Mutations at the interface of a minibinder and a bacterial translational machinery protein

The target is a translational machinery protein from Pseudomonadota, possibly a single domain of it. Its binding site combines a helical surface with an adjoining loop.

Target sequence: MSVSHAVVWLDHQHAQILNPDAPEAPAVMLHAHAYQTRQHGSRVRTEHEFFGAVCDALSKAGEILVTGGHTAQADFRHYVGKHRAALAPQIAGWEILDRPTEAQLRVYAQHYFRRHDRMTGDTPLR

Starting minibinder, 83 residues: SPENLDGLSAEELIEYFREQAERVQNAEEADDLMWDVIYYYDDDYSEDQKREFKSIFYEIYNRYKDDADELEDVREYFVRYIQ

Structure prediction before any mutation:
Amino acid sequence: MSVSHAVVWLDHQHAQILNPDAPEAPAVMLHAHAYQTRQHGSRVRTEHEFFGAVCDALSKAGEILVTGGHTAQADFRHYVGKHRAALAPQIAGWEILDRPTEAQLRVYAQHYFRRHDRMTGDTPLR
Amino acid sequence: SPENLDGLSAEELIEYFREQAERVQNAEEADDLMWDVIYYYDDDYSEDQKREFKSIFYEIYNRYKDDADELEDVREYFVRYIQ
Repeated sequence: MSVSHAVVWLDHQHAQILNPDAPEAPAVMLHAHAYQTRQHGSRVRTEHEFFGAVCDALSKAGEILVTGGHTAQADFRHYVGKHRAALAPQIAGWEILDRPTEAQLRVYAQHYFRRHDRMTGDTPLR
Repeated sequence: SPENLDGLSAEELIEYFREQAERVQNAEEADDLMWDVIYYYDDDYSEDQKREFKSIFYEIYNRYKDDADELEDVREYFVRYIQ
């Protein structure tokens, strides 16, 4: 079965999302402040709107690697479990990674999915 | 999951959360309610309203903190964002 891949690196302010098997495709960049609104002053609701947009950007991938700092990952994991449970089976793993460049993130994810797919028999899409 | 809470005023939310806090029966329900209190905490509320939200949050936490370690996760989240 062919499986598409995505990796995200996130903290509470930014998310960088890319397909590690498509080096010509640019990363998608999401920013938390874009989800601020005049309708409420809740920082948690704004963060959940940001995390929701991250989930939407990841939703089409067959396998997802989530990376980031410990605290941001824990918060995103809680958001997924409570509000986007359908995405959880697509998440292949959670890895701590501190502020990688786009190139570093791509290489990290390529190595990750090679090991992961070998253990599960999946084949990456291009 | 809050179904109709988005339209409530701060005072209506405070009344609702105090009522729900009295009905909590276990740590799982405590965790869920504590997350809802955080979700609706609004930086634009008055200091008195903010104090009421914090009071409700810690009342629930202190009642159940010895029953489940995961309540520390929600308390740490609360401190990062609200205190």

Initially, binder helix 3 places W35 against target H78, I38 against target V44, and Y39 against target R45 and H48. In the following loop, binder Y41, D42 and D43 hydrogen-bond to the target's G41–S42 segment, while Y77 and Y81 of helix 5 hydrogen-bond to target E47. Binder D6, D36, D43 and R80 form salt bridges with target R45, K82, R43 and D75, respectively.

All structures here are predictions, and every binding outcome is computed from them rather than measured. Each step mutates the current lead, which at first is the starting design.

1. D42N, R80Y and Y81F together rank lower than the starting design. The variant cannot be placed reliably, so its contacts are unknown. Binder position 80 loses the charge that pairs with target D75, and position 81 the hydroxyl suited to target E47. Either loss could matter, as could neutralizing loop residue D42.

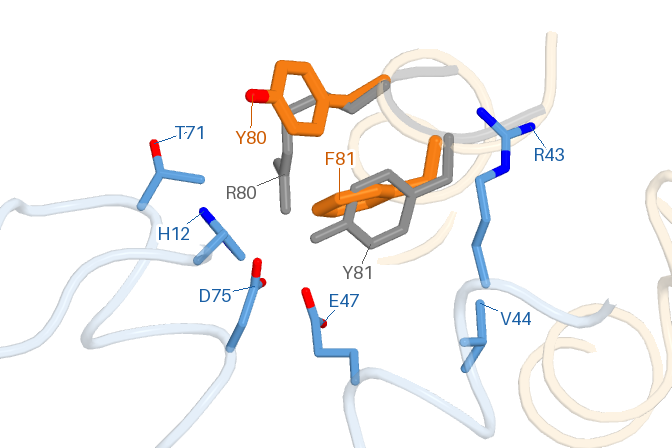
Y81F and R80Y, overlaid on the earlier pose near target E47 and D75, with old side chains gray, new ones orange and target residues blue. Here and below, any dashes link polar atoms that lie close in one sampled model; some don't hold up in repeat predictions, and the text doesn't count them.

2. Y41G with D43F is expected to hurt, and no dependable pose emerges. Phenylalanine cannot reproduce the salt bridge from binder D43 to target R43, while glycine may loosen the loop where binder Y41 makes a backbone hydrogen bond with target S42.

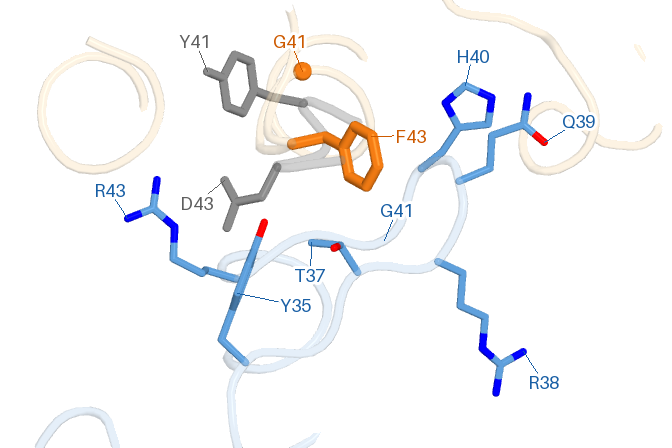
D43F and Y41G beside target Q39, H40, G41 and R43.

3. With D43S and I82K, predicted affinity falls. The pose is uncertain, but the acidic partner of target R43 is again removed. Binder I82, in helix 5, only grazes that arginine, and a lysine there might add repulsion.

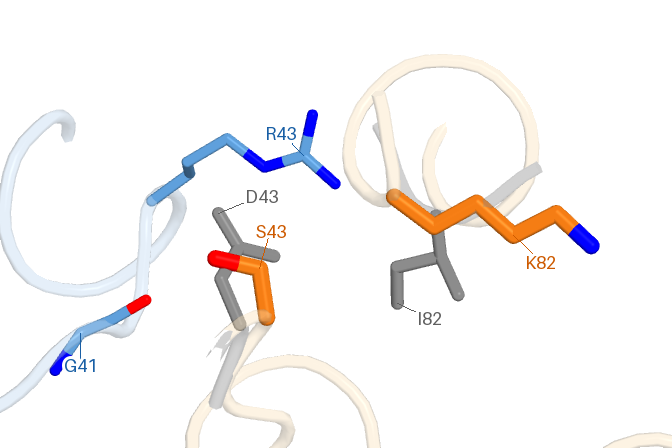
D43S and I82K, overlaid on the earlier pose near target G41 and R43.

4. P2L with D73S ranks higher and becomes the current lead. Neither position, in helices 1 and 5 respectively, holds a consistent target contact before or after. Elsewhere, binder W35 gains packing against target H48, and binder Y81 against target V44. The benefit may be indirect, and the contacts do not reveal which mutation supplies it.

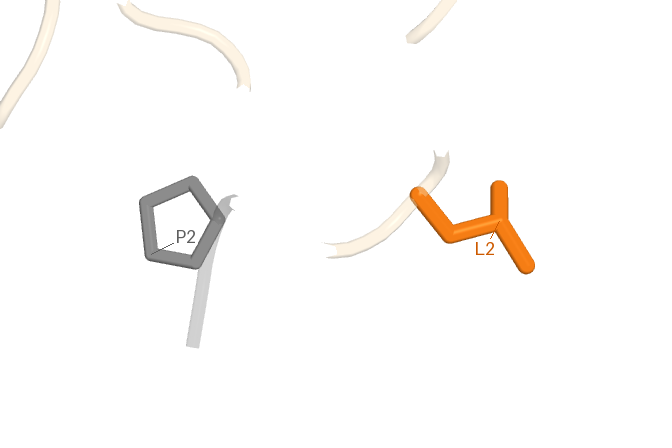
P2L, with the old binder overlaid on the new pose and no target residue near enough to draw.

5. D31G and Y81K send predicted affinity sharply down, leaving no reliable pose. In the current lead, binder Y81 lies against target R43, V44 and E47 and hydrogen-bonds to the last. Lysine could in principle pair with that glutamate, but lacks the ring's broad surface. Binder D31 only brushes target K82, although glycine could destabilize helix 3.

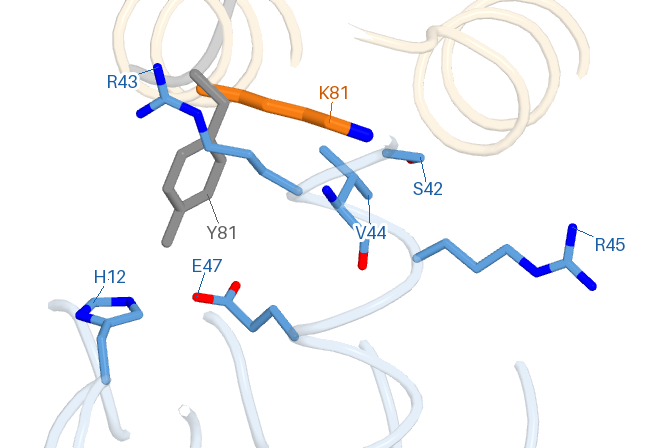
Y81K, overlaid on the earlier pose near target R43, V44 and E47.

6. The combination of I38S, D42Q and D43W ranks far lower, and its placement is unresolved. Serine offers target V44 much less nonpolar surface than isoleucine does. The loop mutations remove the charge facing target R43 and may disturb the hydrogen bonds to target G41.

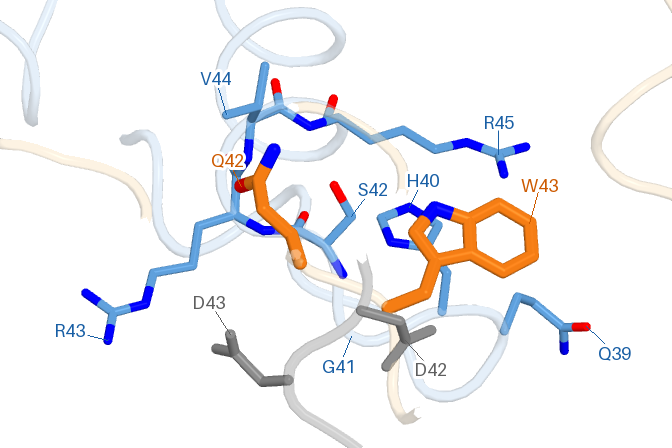
D42Q and D43W, overlaid on the earlier pose along target Q39 to R45.

7. D6Y with D42S is expected to hurt substantially. Tyrosine cannot sustain the salt bridge from helix 1 to target R45, and serine may not reach the backbone of target G41 as aspartate does. Without a trustworthy pose, both explanations remain inferences.

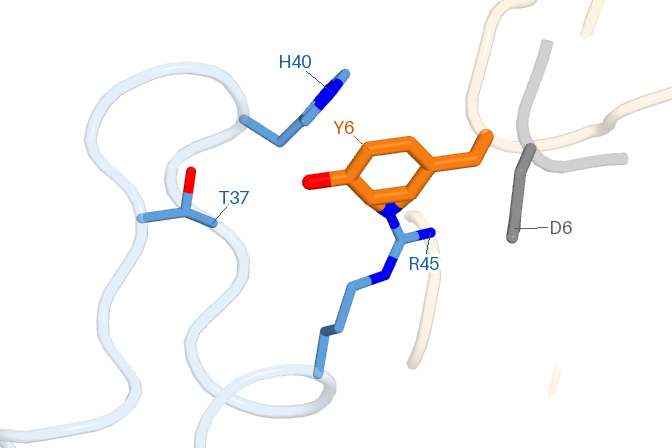
D6Y near target T37, H40 and R45.

8. Predicted affinity falls steeply with D32S, Y41R and D44N. Binder position 32 exchanges its salt bridge with target K82 for a glancing contact, position 41 loses its backbone hydrogen bond with target S42, and position 44 stays marginal. The salt bridges from binder D43 and R80 also disappear, as does W35's packing on target H48. New packing by binder Y39 on target V44 and binder Y81 on target H12 apparently cannot compensate.

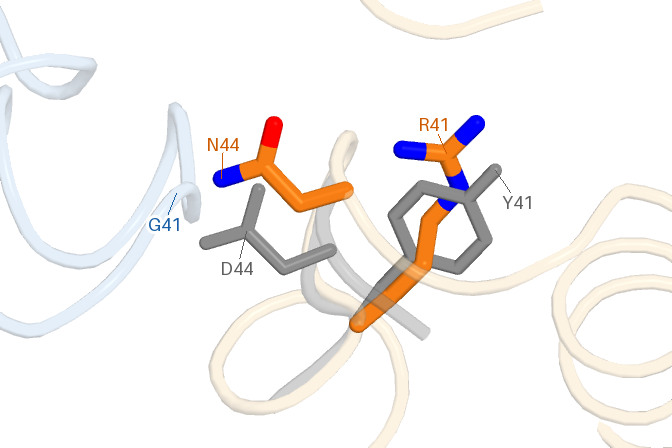
Y41R and D44N beside target G41.

9. Y77F with R80N ranks lower. The binder adopts a different pose, with F77 against target Q104 and Y108, and N80 just reaching target Q104. The former hydrogen bond to target E47 and salt bridge to target D75 plausibly help position helix 5, though this step cannot separate their roles.

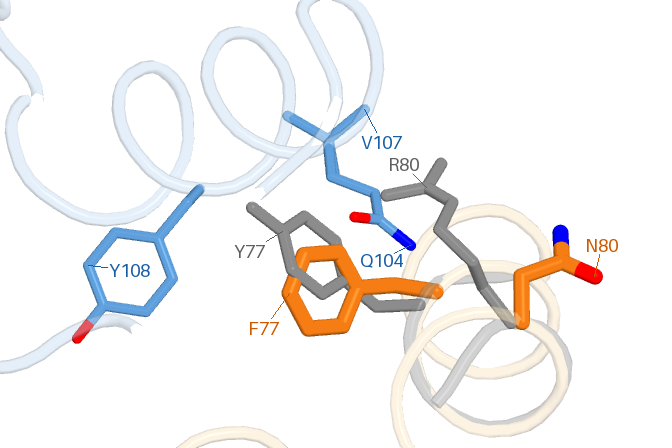
Y77F and R80N near target Q104, V107 and Y108, with the old binder overlaid on the new pose.

10. Together, D42Q, D43E and D44H are expected to hurt greatly, and the model finds no convincing placement. Glutamate preserves the charge that pairs with target R43, so that charge alone seems insufficient. Longer side chains may fit poorly around target G41, and the binder loop also becomes less acidic overall.

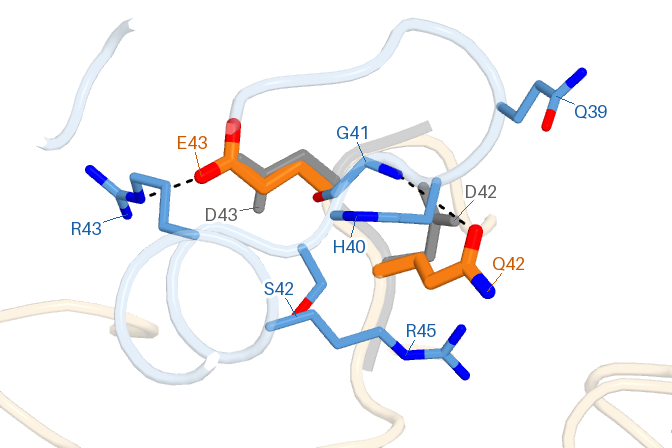
D42Q and D43E near target G41, S42 and R43.

11. With Y40R and Y41E, the design ranks far lower and has no secure pose. Binder Y40, at the end of helix 3, lies at the fringe of target R45, where arginine could be repelled. Glutamate at binder position 41 may unsettle the backbone hydrogen bond with target S42.

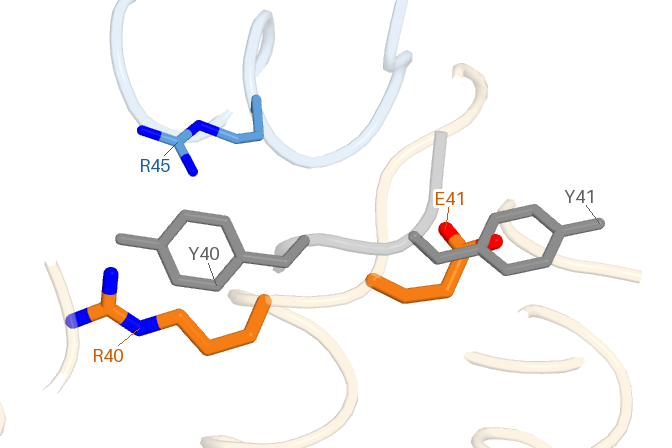
Y41E and Y40R near target R45.

12. W35Y and I38L lower predicted affinity. Binder L38 still rests on target V44, whereas Y35 keeps target H78 but loses H48, suggesting that the larger indole better spans the two histidines. The salt bridge to target K82 also passes from binder D32 to D36, so the change is not purely local.

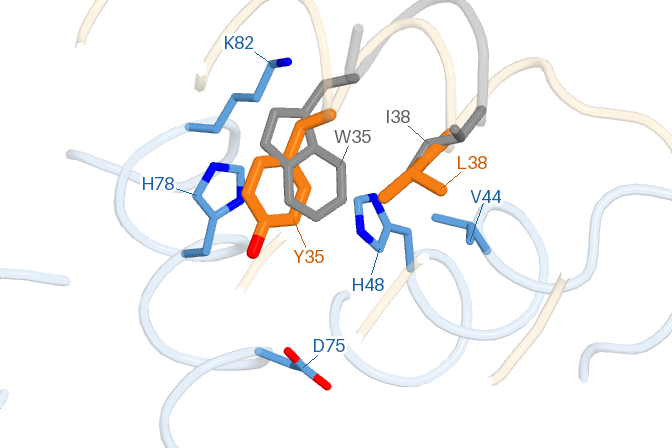
W35Y and I38L among target V44, H48, H78 and K82.

13. D32Q with Y77H brings a large fall in predicted affinity, and the pose becomes uncertain. Glutamine lacks the charge for a salt bridge with target K82. Histidine, shorter than tyrosine, may fail to hydrogen-bond to target E47 while also lying against target D75.

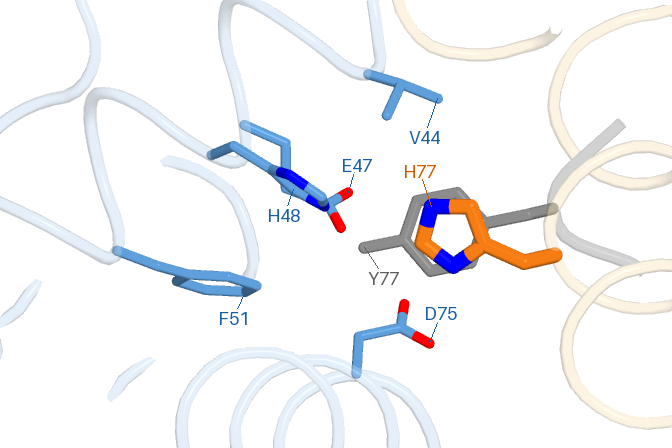
Y77H near target V44, E47, F51 and D75.

14. D44N with Y77W ranks far lower, without a credible pose. Binder D44 scarcely meets target G41, which makes the bulkier ring and missing hydroxyl at position 77 a tempting explanation. However, D44N also occurs in the unfavorable step 8 and cannot be excluded.

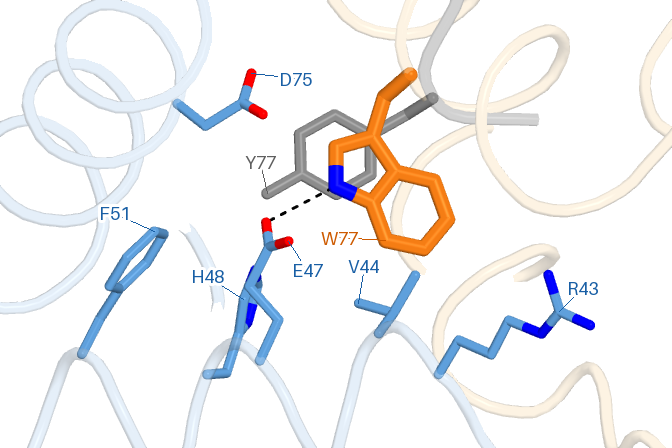
Y77W near target E47, H48, F51 and D75.

15. I38L with D48E ranks far higher and becomes the current lead. Leucine retains the contact with target V44, while binder position 48, in helix 4, has no persistent contact in either form. Binder W35 now also meets target V44, and binder S73 meets target H78, suggesting closer seating. Since I38L also appears in step 12, its effect may depend on accompanying mutations, or D48E may contribute indirectly.

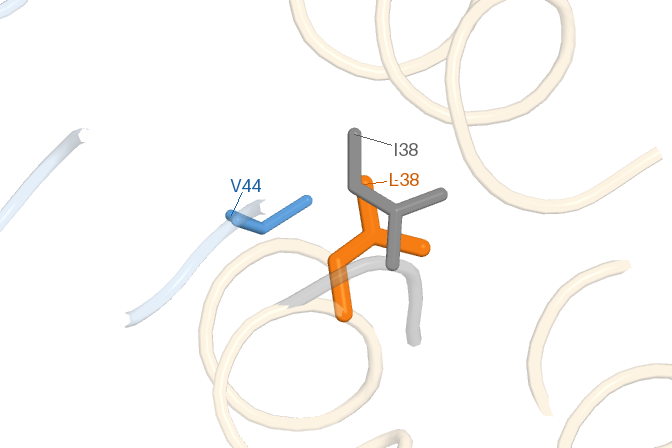
I38L beside target V44.

16. Predicted affinity rises with Y39H, Y40M and D42S, and all three are carried forward. Binder H39 keeps contact with target S42 and R45, adds packing on V44 and H48, and hydrogen-bonds to H48, as a compact polar ring can. Binder M40 settles against target H40, where the tyrosine had only fringe contacts nearby, and binder L2, D6 and L8 gain contacts with target R45 or Q39. These gains apparently outweigh hydrogen bonds lost at binder positions 41 to 43.

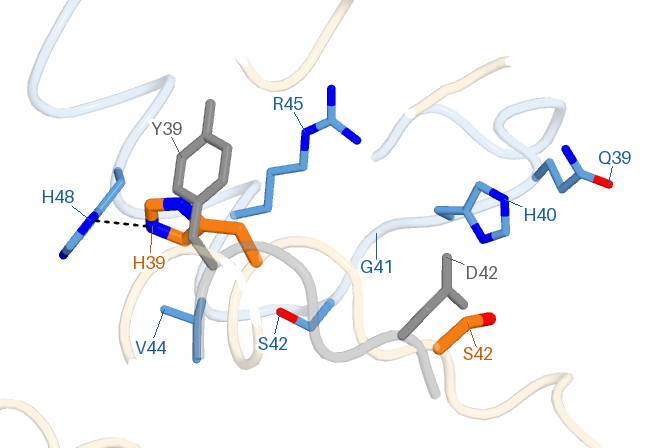
Y39H and D42S among target G41, S42, V44, R45 and H48.

17. L13T, D31K and Y45D are expected to hurt severely, and the variant cannot be placed with confidence. In the current lead, L13 of helix 2 and loop residue Y45 both press against target H40, with Y45 also hydrogen-bonding to it. Smaller polar residues probably cover it poorly, while D31K turns a salt bridge with target K82 into likely repulsion.

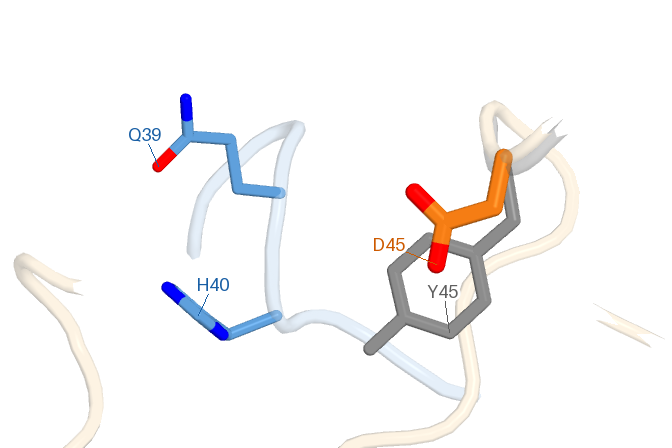
Y45D beside target Q39 and H40.

The best design is therefore that of step 16, carrying P2L, I38L, Y39H, Y40M, D42S, D48E and D73S. It ranks far higher than the start, and its interface is predicted with confidence.

Final sequence: SLENLDGLSAEELIEYFREQAERVQNAEEADDLMWDVLHMYSDDYSEEQKREFKSIFYEIYNRYKDDADELESVREYFVRYIQ

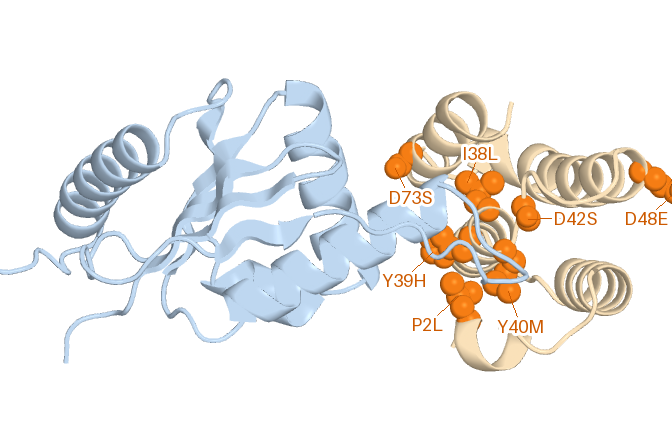
The whole final complex, with the target pale blue, the binder pale orange and side chains that differ from the start as orange spheres.

Because every step combines mutations, the preferences of single positions are inferred. The predictions favor a binder that surrounds target V44 and H48 with a broad aromatic at position 35, an aliphatic residue at 38 and a hydrogen-bonding ring at 39. On helix 5, they favor tyrosines at 77 and 81 for target E47, arginine at 80 for target D75, and a small polar residue at 73 beside target H78. Binder L13, M40 and Y45 cover target H40, Y41 pairs with the target loop's backbone, and aspartates at 6, 31 and 32 complement target R45 and K82.

The predictions disfavor combinations that remove or reverse these charges, shrink W35, or replace binder Y41, D43, Y77 or Y81, even with chemically similar residues.